The target was a bacterial AraC family transcriptional regulator, possibly a single domain of it.

Target sequence: MSAKLMLNERHSLSEISFVEIVVWRLPLPLSGSHHDFKYRLALIVNGRCVLRYDNEAGKGDHRHKGEEEIPYFFTTPQALLYDFWQNVDNWRP

Starting nanobody sequence, numbered sequentially: QVQLQESGGGLVQPGGSLRLSCAASGFIFYWFPMSWVRQAPEKGLEWVSTIDYDGGETYYKDSVKGRFTVSRDNAKNTLYLQMNSLKPEDAAQYYCARSGNPPPKGVGGRILLRGQGTQVTVSS

The predicted pose of the binder on its target:
Amino acid sequence: MSAKLMLNERHSLSEISFVEIVVWRLPLPLSGSHHDFKYRLALIVNGRCVLRYDNEAGKGDHRHKGEEEIPYFFTTPQALLYDFWQNVDNWRP
Amino acid sequence: QVQLQESGGGLVQPGGSLRLSCAASGFIFYWFPMSWVRQAPEKGLEWVSTIDYDGGETYYKDSVKGRFTVSRDNAKNTLYLQMNSLKPEDAAQYYCARSGNPPPKGVGGRILLRGQGTQVTVSS
């Protein structure tokens, strides 16, 4: 049993911005996780990551709002994508 | 490869009904909200309706509320739009679209992908 790539997309939003969305389903949860997904969702503006949701860094499910790192309460990949796009749509410089 | 393919358009009289279908492939359909948008000649894209990934919430442009019903069958990777009481102003090319998010204030969400469309013509 091996990790399965569930989603791997990049969408240009403007001349200077894009999102990257990567989600894997793992055969076993990451250490300390109660779910079997690994993900990285990012909004990049002018070459800088301004929003991110990830659980890859060994810190559990979390998100970044500017420089602030905040715990994220993961439920489903559908809710994760919904929450990410809400933040993308509401993001202001 | 990601595809969205609309069907079910055609010619109807005012007051008539049509049901549009959209077959999705190449992505995990039930992870995404889906929308219908339309474009009449010499007009921009107009948002019509959005449905959440599980079908729990639906959203409609005011001018189609009560006449149009959006639905989805996640087991069949298919989006539907039931259009009743059609009016001449509903005539347009209708597109199935994968949305980034449902509209928060009655306008369409960000459109990530759309199909080729299906033509709806309403003639008196």
């Amino acid at each position: 049993m091996s990790a399965k790539l569930m989603l791997n997309e990049r969408h240009s939003l403007s001349e200077i911005s894009f999102v990257e969305i990567v989600v894997w389903r793992l055969p076993l949860p990451l250490s300390g996780s109660h779910h079997d997904f690994k993900y990285r969702l990012a909004l990049i503006v002018n070459g800088r990551c301004v929003l991110r949701y990830d659980n890859e860094a060994g810190k559990g499910d979390h998100r970044h709002k500017g420089e602030e790192e905040i715990p994220y309460f993961f439920t489903t990949p559908q809710a994760l994508l919904y929450d990410f796009w809400q933040n993308v749509d509401n993001w202001r410089p | 490869q990601v595809q969205l393919q609309e069907s079910g358009g055609g010619l109807v009289q005012p007051g008539g009904s049509l049901r549009l279908s959209c077959a999705a492939s190449g992505f995990i359909f039930y992870w995404f909200p889906m929308s219908w948008v339309r474009q009449a000649p010499e007009k921009g894209l107009e948002w019509v309706s959005t449905i959440d990934y599980d079908g729990g919430e639906t959203y409609y442009k005011d001018s189609v509320k009560g006449r149009f019903t959006v639905s989805r069958d996640n087991a069949k990777n298919t989006l539907y739009l039931q259009m009743n009481s059609l009016k001449p102003e509903d005539a347009a090319q209708y597109y199935c679209a994968r949305s980034g998010n449902p509209p928060p204030k009655g306008v369409g969400g960000r459109i990530l992908l759309r199909g080729q469309g299906t033509q709806v013509t309403v003639s008196s």

All structures and binding outcomes described here are predictions, with no experimental measurements behind them.

Round 1 mutated binder arginine 98 to tyrosine in CDR3. Set against the starting design, the variant was predicted to be far inferior in binding. Arg98 had formed a salt bridge with target Glu9, which a neutral tyrosine cannot reproduce. Loss of that charge pair was a plausible cause, although the variant could not be placed reliably on the target. The starting sequence remained the working design.

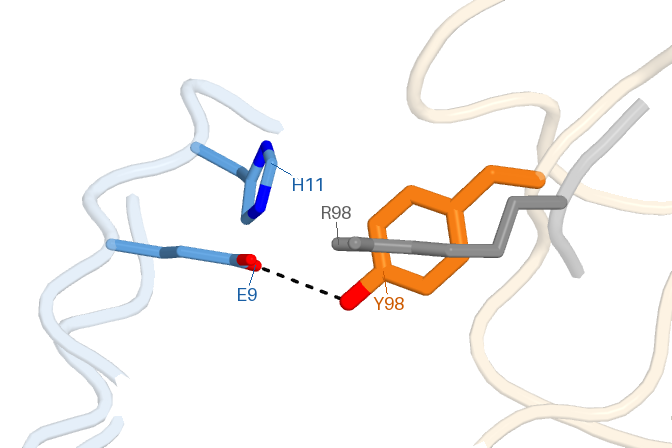
Arginine 98 to tyrosine beside target Glu9 and His11, with the old side chain in gray, the new one in orange and target residues in blue. Each close-up shows one of several predicted models, with close polar atoms joined by dashes; the text goes by what most predictions agree on, which may be fewer bonds.

Round 2 combined tyrosine 53 to tryptophan in CDR2 with proline 102 to leucine in CDR3. With these mutations, the modelled binder appeared to bind more tightly. Tyr53 had rested against target Gln78, and the larger Trp53 reached target Tyr82 as well. Binder residue 102 touched Tyr82 both before and after. Broader nonpolar coverage of this target helix may have helped, but neither mutation was tested alone. Both were carried forward.

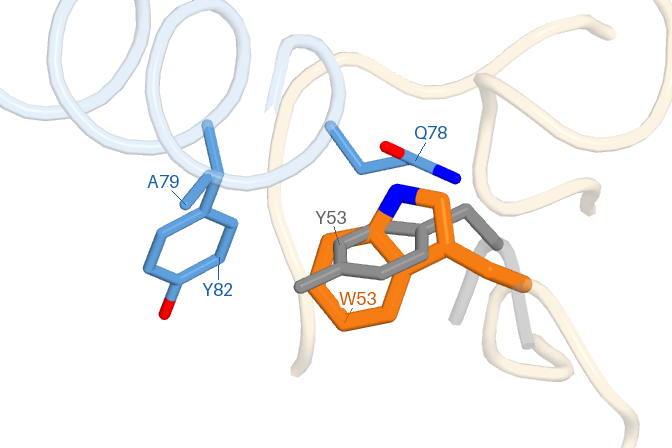
Tyrosine 53 to tryptophan, with target Gln78, Ala79 and Tyr82.

Round 3 changed binder leucine 102 to tyrosine. The modelled complex suggested looser binding than in the working design. Tyr102 still lay against target Tyr82, but binder Trp53 no longer did, so the bulkier ring may have competed with the tryptophan for the same surface. Leu102 was retained.

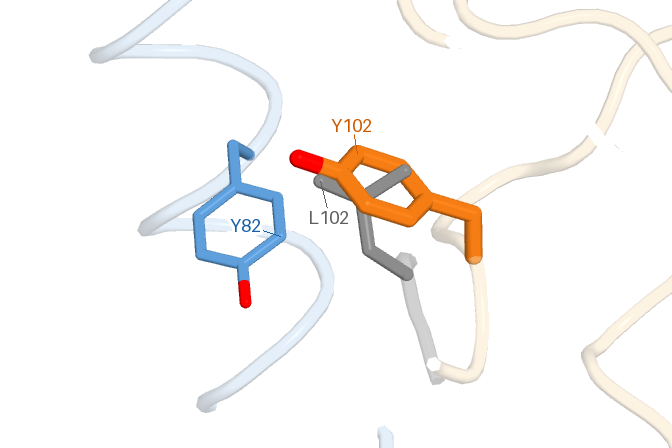
Leucine 102 to tyrosine, with target Tyr82.

In round 4, asparagine 101 to arginine in CDR3 was predicted to render the binder less potent at binding. In the working design, Asn101 hydrogen-bonded to target Asp89. Arginine made this a salt bridge and also leaned on target Tyr82, while binder Trp53 again lost its contact with that ring. The charge pair apparently did not make up for the disturbed packing, and the mutation was dropped.

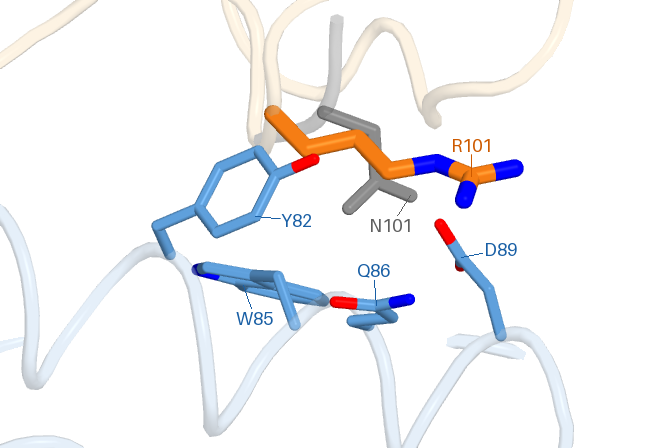
Asparagine 101 to arginine, with target Tyr82, Trp85, Gln86 and Asp89.

Round 5 mutated glycine 100 to tyrosine in CDR3. Bearing this substitution, the binder was predicted to bind more strongly. Glycine, lacking a side chain, had only grazed target Tyr82 and Trp85. Tyrosine packed against target Trp85 and Asp89 and hydrogen-bonded to the latter. A ring with a polar tip seemed well suited to a surface where an indole adjoins a carboxylate, and Tyr100 entered the working design.

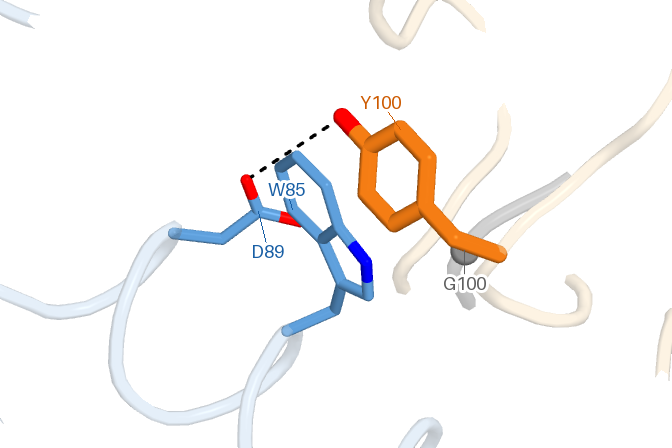
Glycine 100 to tyrosine, with target Trp85 and Asp89.

In round 6, introducing asparagine 101 to glutamine and proline 104 to leucine into CDR3 lowered predicted binding. Gln101 kept the hydrogen bond to target Asp89, and neither residue at binder position 104 touched the target consistently. Binder Tyr100 even gained a hydrogen bond to target Glu9 and packing against target Ile21. The contacts therefore did not explain the decline, though removing a proline may have made the loop more flexible. Neither mutation was kept.

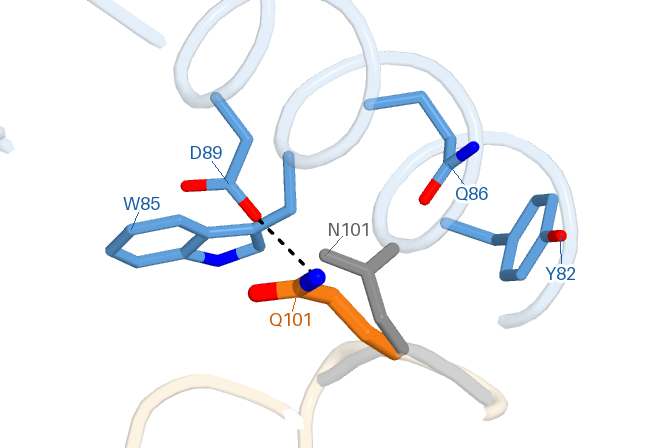
Asparagine 101 to glutamine, with target Tyr82, Trp85, Gln86 and Asp89.

Round 7 paired arginine 110 to histidine with leucine 112 to threonine in CDR3. Compared with the working design, the variant showed inferior computed binding. Arg110 had touched target Leu13 and formed a salt bridge with Asp89, whereas His110 lay against target Trp85 and Asp89, hydrogen-bonding to the latter. Leu112 had covered target His11, Leu13 and Trp85, of which the smaller, polar threonine reached only His11. Elsewhere, binder Tyr100 picked up target Glu9, Ile21 and Leu81, while binder Phe32 lost Leu81. Either the lost charge or the reduced nonpolar cover could have been responsible, and the pair was discarded.

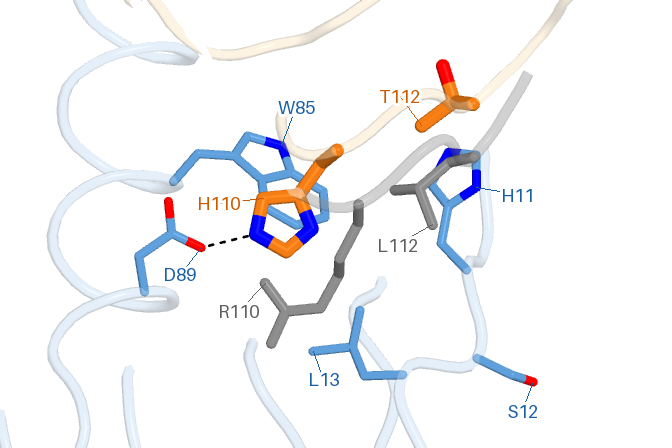
Arginine 110 to histidine and leucine 112 to threonine, with target His11, Leu13, Trp85 and Asp89.

Round 8 combined tyrosine 30 to aspartate in CDR1 with leucine 112 to threonine. With this pair, the binder appeared in the model to bind less tightly. Position 30 traded packing against target Gln78 for a backbone hydrogen bond to it. Thr112 again failed to reach target Leu13 and Trp85, and binder Phe32 again parted from target Leu81. The recurrence cast suspicion on the threonine without isolating it, and the working design was unchanged.

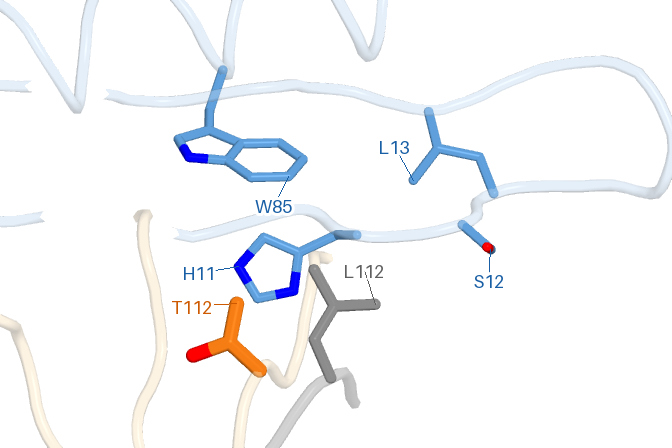
Leucine 112 to threonine, with target His11, Ser12, Leu13 and Trp85.

Round 9 changed glycine 109 to arginine and arginine 110 to histidine in CDR3. The modelled complex suggested essentially no change in binding. His110 stayed against target Leu13 but gave up the salt bridge to target Asp89. Arg109 reached Asp89, whereas the glycine had made no lasting contact. A positive charge next door may thus have compensated, although it formed no salt bridge. The mutations were not adopted.

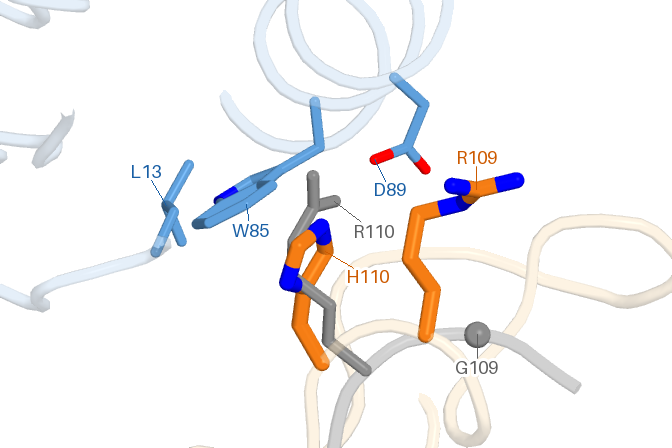
Glycine 109 to arginine and arginine 110 to histidine, with target Leu13, Trp85 and Asp89.

In round 10, asparagine 101 to glutamine alone was predicted to leave the binder about equally potent at binding. The longer amide preserved the hydrogen bond to target Asp89, added one to the backbone of target Trp85 and touched Gln86. These additions brought no evident benefit, and Asn101 stayed. The result suggested that the decline in round 6 had involved proline 104 to leucine, alone or in combination.

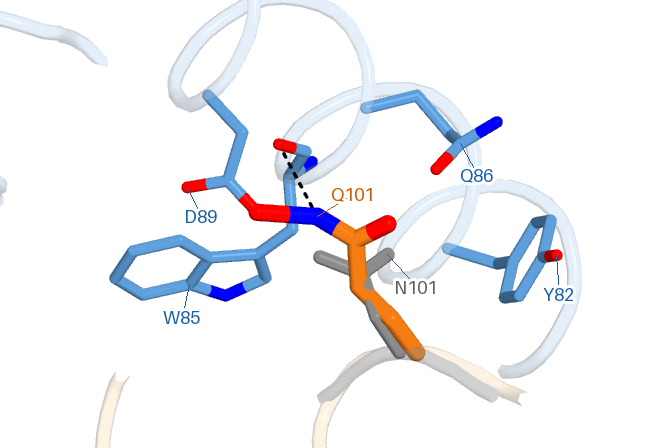
Asparagine 101 to glutamine, with target Tyr82, Trp85, Gln86 and Asp89.

Round 11 joined tyrosine 100 to isoleucine with asparagine 101 to arginine. Bearing both, the binder was predicted to bind far less strongly. Ile100 still touched target Trp85 but lost the packing and hydrogen bond with target Asp89. Arg101 formed a salt bridge with Asp89 and pressed against it and target Tyr82. A branched, wholly nonpolar side chain may have been a poor neighbor for the carboxylate, though the arginine could have contributed. Both were set aside.

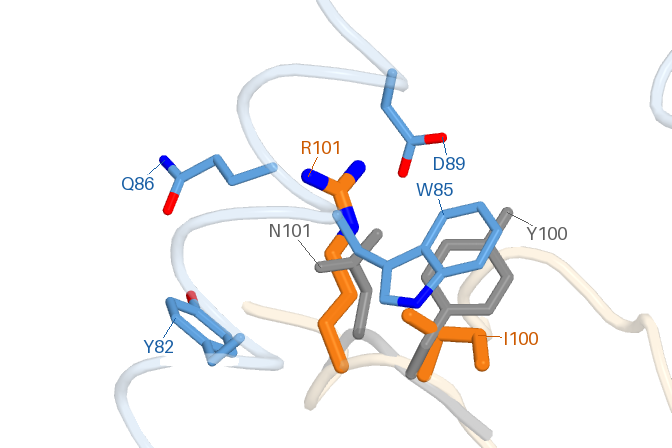
Tyrosine 100 to isoleucine and asparagine 101 to arginine, with target Tyr82, Trp85, Gln86 and Asp89.

In round 12, introducing phenylalanine 32 to tryptophan in CDR1 and tryptophan 53 to leucine in CDR2 sharply lowered predicted binding. Trp32 touched target Leu7 and Leu81, as phenylalanine had, while Leu53 kept target Gln78 but fell short of Tyr82. The lost aromatic contact, crowding by the larger ring at position 32, or both might have accounted for the drop. The working design stood.

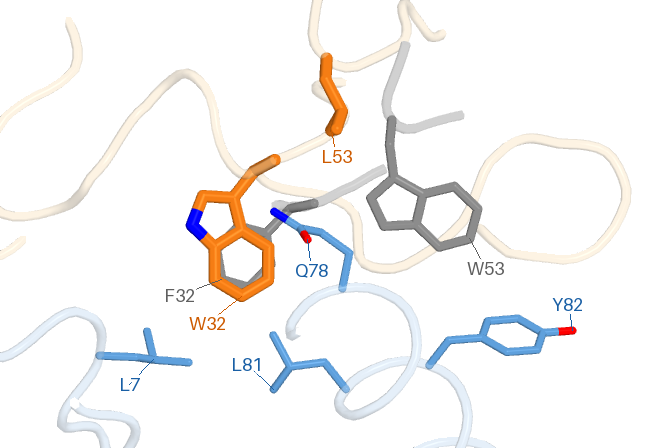
Phenylalanine 32 to tryptophan and tryptophan 53 to leucine, with target Leu7, Gln78, Leu81 and Tyr82.

Round 13 combined binder tyrosine 100 to asparagine with asparagine 101 to arginine. Set against the working design, the variant was nearly indistinguishable in predicted binding. Asn100 touched target Trp85 without bonding to Asp89, and Arg101 formed a salt bridge with target Asp89 while lying against Gln86. The variant differed from that of round 11 only at position 100, so asparagine was much better tolerated than isoleucine in this setting. Its polarity may have helped, or it may have let the arginine settle away from target Tyr82. Neither mutation was carried forward.

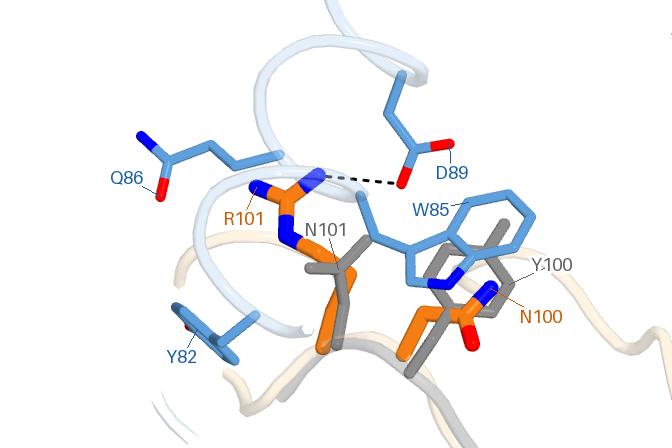
Tyrosine 100 to asparagine and asparagine 101 to arginine, with target Tyr82, Trp85, Gln86 and Asp89.

Round 14 changed isoleucine 28 to leucine and tryptophan 31 to tyrosine in CDR1. With these, the binder was predicted to bind far less tightly. Ile28 had touched target Met6, and Trp31 had nestled among target Met6, Val23, Phe37, Pro77, Gln78 and Leu81, spanning strand and helix residues. A smaller, more polar ring might have filled this largely hydrophobic site poorly. However, no dependable binding geometry emerged and the mutations were not separated. Both were rejected.

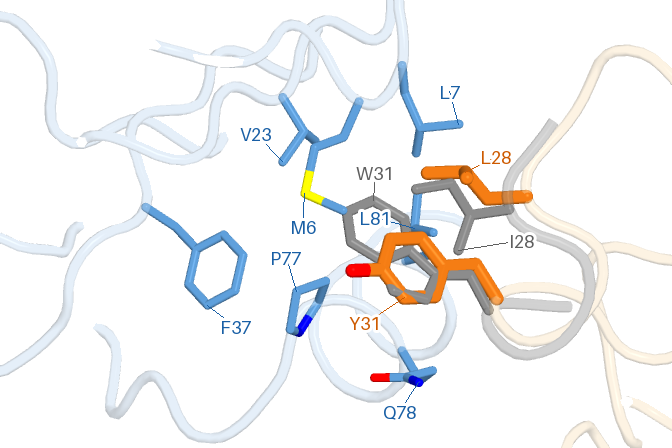
Isoleucine 28 to leucine and tryptophan 31 to tyrosine, with target Met6, Val23, Phe37, Pro77, Gln78 and Leu81.

Round 15 mutated binder phenylalanine 32 to tyrosine and tryptophan 53 to tyrosine. The modelled complex suggested much looser binding. Tyr32 kept target Leu7 but lost Leu81, perhaps because its hydroxyl sat badly between leucines. Tyr53 touched target Gln78 without reaching Tyr82, as in the starting design. Either loss could have mattered, and Phe32 and Trp53 were retained.

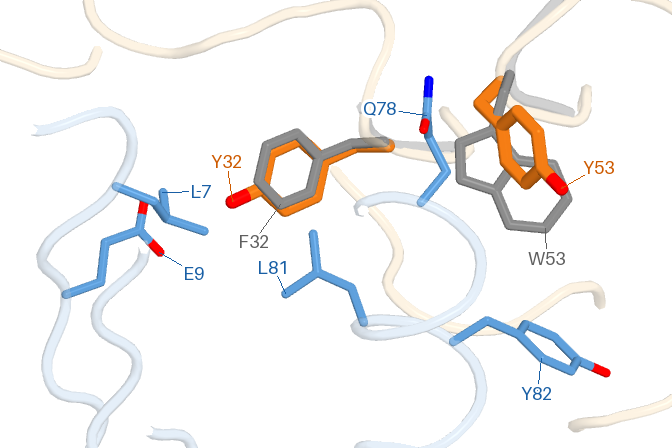
Phenylalanine 32 to tyrosine and tryptophan 53 to tyrosine, with target Leu7, Gln78, Leu81 and Tyr82.

In round 16, tyrosine 30 to aspartate alone was expected to leave the binder about as potent at binding as the working design. A backbone hydrogen bond replaced the ring's packing against target Gln78, and binder Trp31 also lost touch with Gln78. The ring thus seemed dispensable, which pointed further to Thr112 as the liability in round 8. Without a gain, the mutation was not kept.

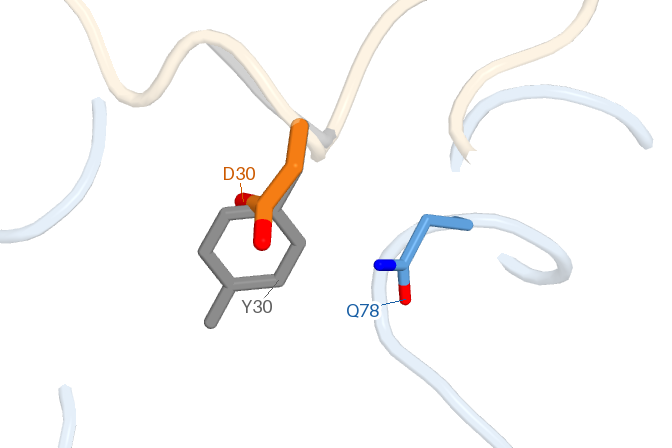
Tyrosine 30 to aspartate, with target Gln78.

Round 17 paired phenylalanine 32 to leucine with arginine 110 to valine. Bearing these substitutions, the binder was computed to bind far less strongly. Leu32 lost target Leu7 and only brushed Leu81. The short, neutral Val110 made no persistent contact, forfeiting both target Leu13 and the salt bridge to Asp89. Both side chains seemed too small for their sites, though their shares of the loss were unknown. Neither was adopted.

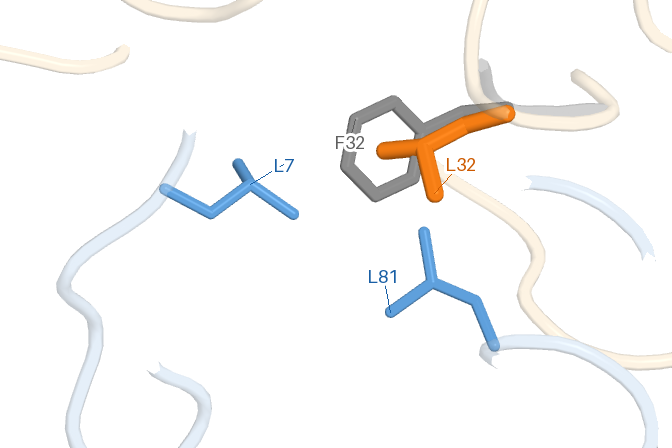
Phenylalanine 32 to leucine, with target Leu7 and Leu81.

The best design overall was the one established in round 5, carrying tyrosine 53 to tryptophan, glycine 100 to tyrosine and proline 102 to leucine. It was predicted to bind far better than the starting nanobody, and its interface was modelled with moderate confidence.

Final sequence: QVQLQESGGGLVQPGGSLRLSCAASGFIFYWFPMSWVRQAPEKGLEWVSTIDWDGGETYYKDSVKGRFTVSRDNAKNTLYLQMNSLKPEDAAQYYCARSYNLPPKGVGGRILLRGQGTQVTVSS

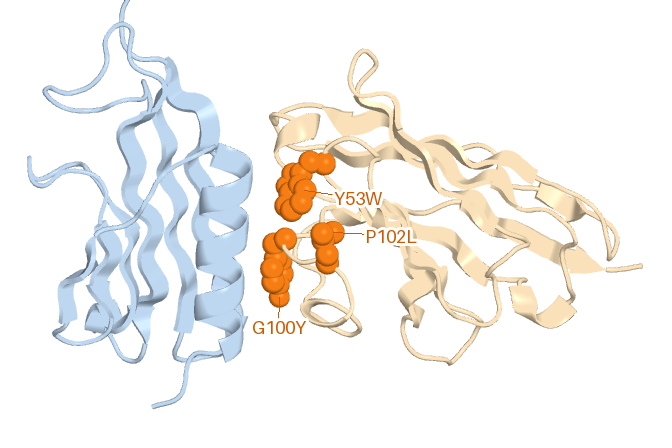
The whole final complex, with the target in pale blue, the binder in pale orange and side chains that differ from the start as orange spheres.

Taken together, the predictions favored a binder that covered the target's hydrophobic surface with large side chains and met its acidic residues with positive or hydrogen-bonding groups. In CDR1, this meant Trp31 in the site around target Met6, Val23, Phe37 and Leu81, and Phe32 across target Leu7 and Leu81. In CDR2, it meant Trp53, large enough to span target Gln78 and Tyr82. The evidence for these aromatic residues came from paired mutations. In CDR3, the predictions favored Arg98 opposite target Glu9, a nonpolar Leu112 over target His11, Leu13 and Trp85, and a positive charge near target Asp89, supplied by Arg110. Tyrosine in place of Gly100, against target Trp85 and Asp89, gave the only gain traceable to a single mutation, although Asn100 together with Arg101 did about as well.

The models tolerated aspartate at binder position 30, glutamine at 101, and arginine at 109 with histidine at 110. They disfavored tyrosine at 98 and bulky residues at 101 or 102 that drew Trp53 off target Tyr82. They also disfavored combinations that altered the aromatic residues at 31, 32 or 53, placed isoleucine at 100, leucine at 104 or threonine at 112, or removed Arg110 without a nearby replacement charge. Added contacts alone did not reliably improve predicted binding.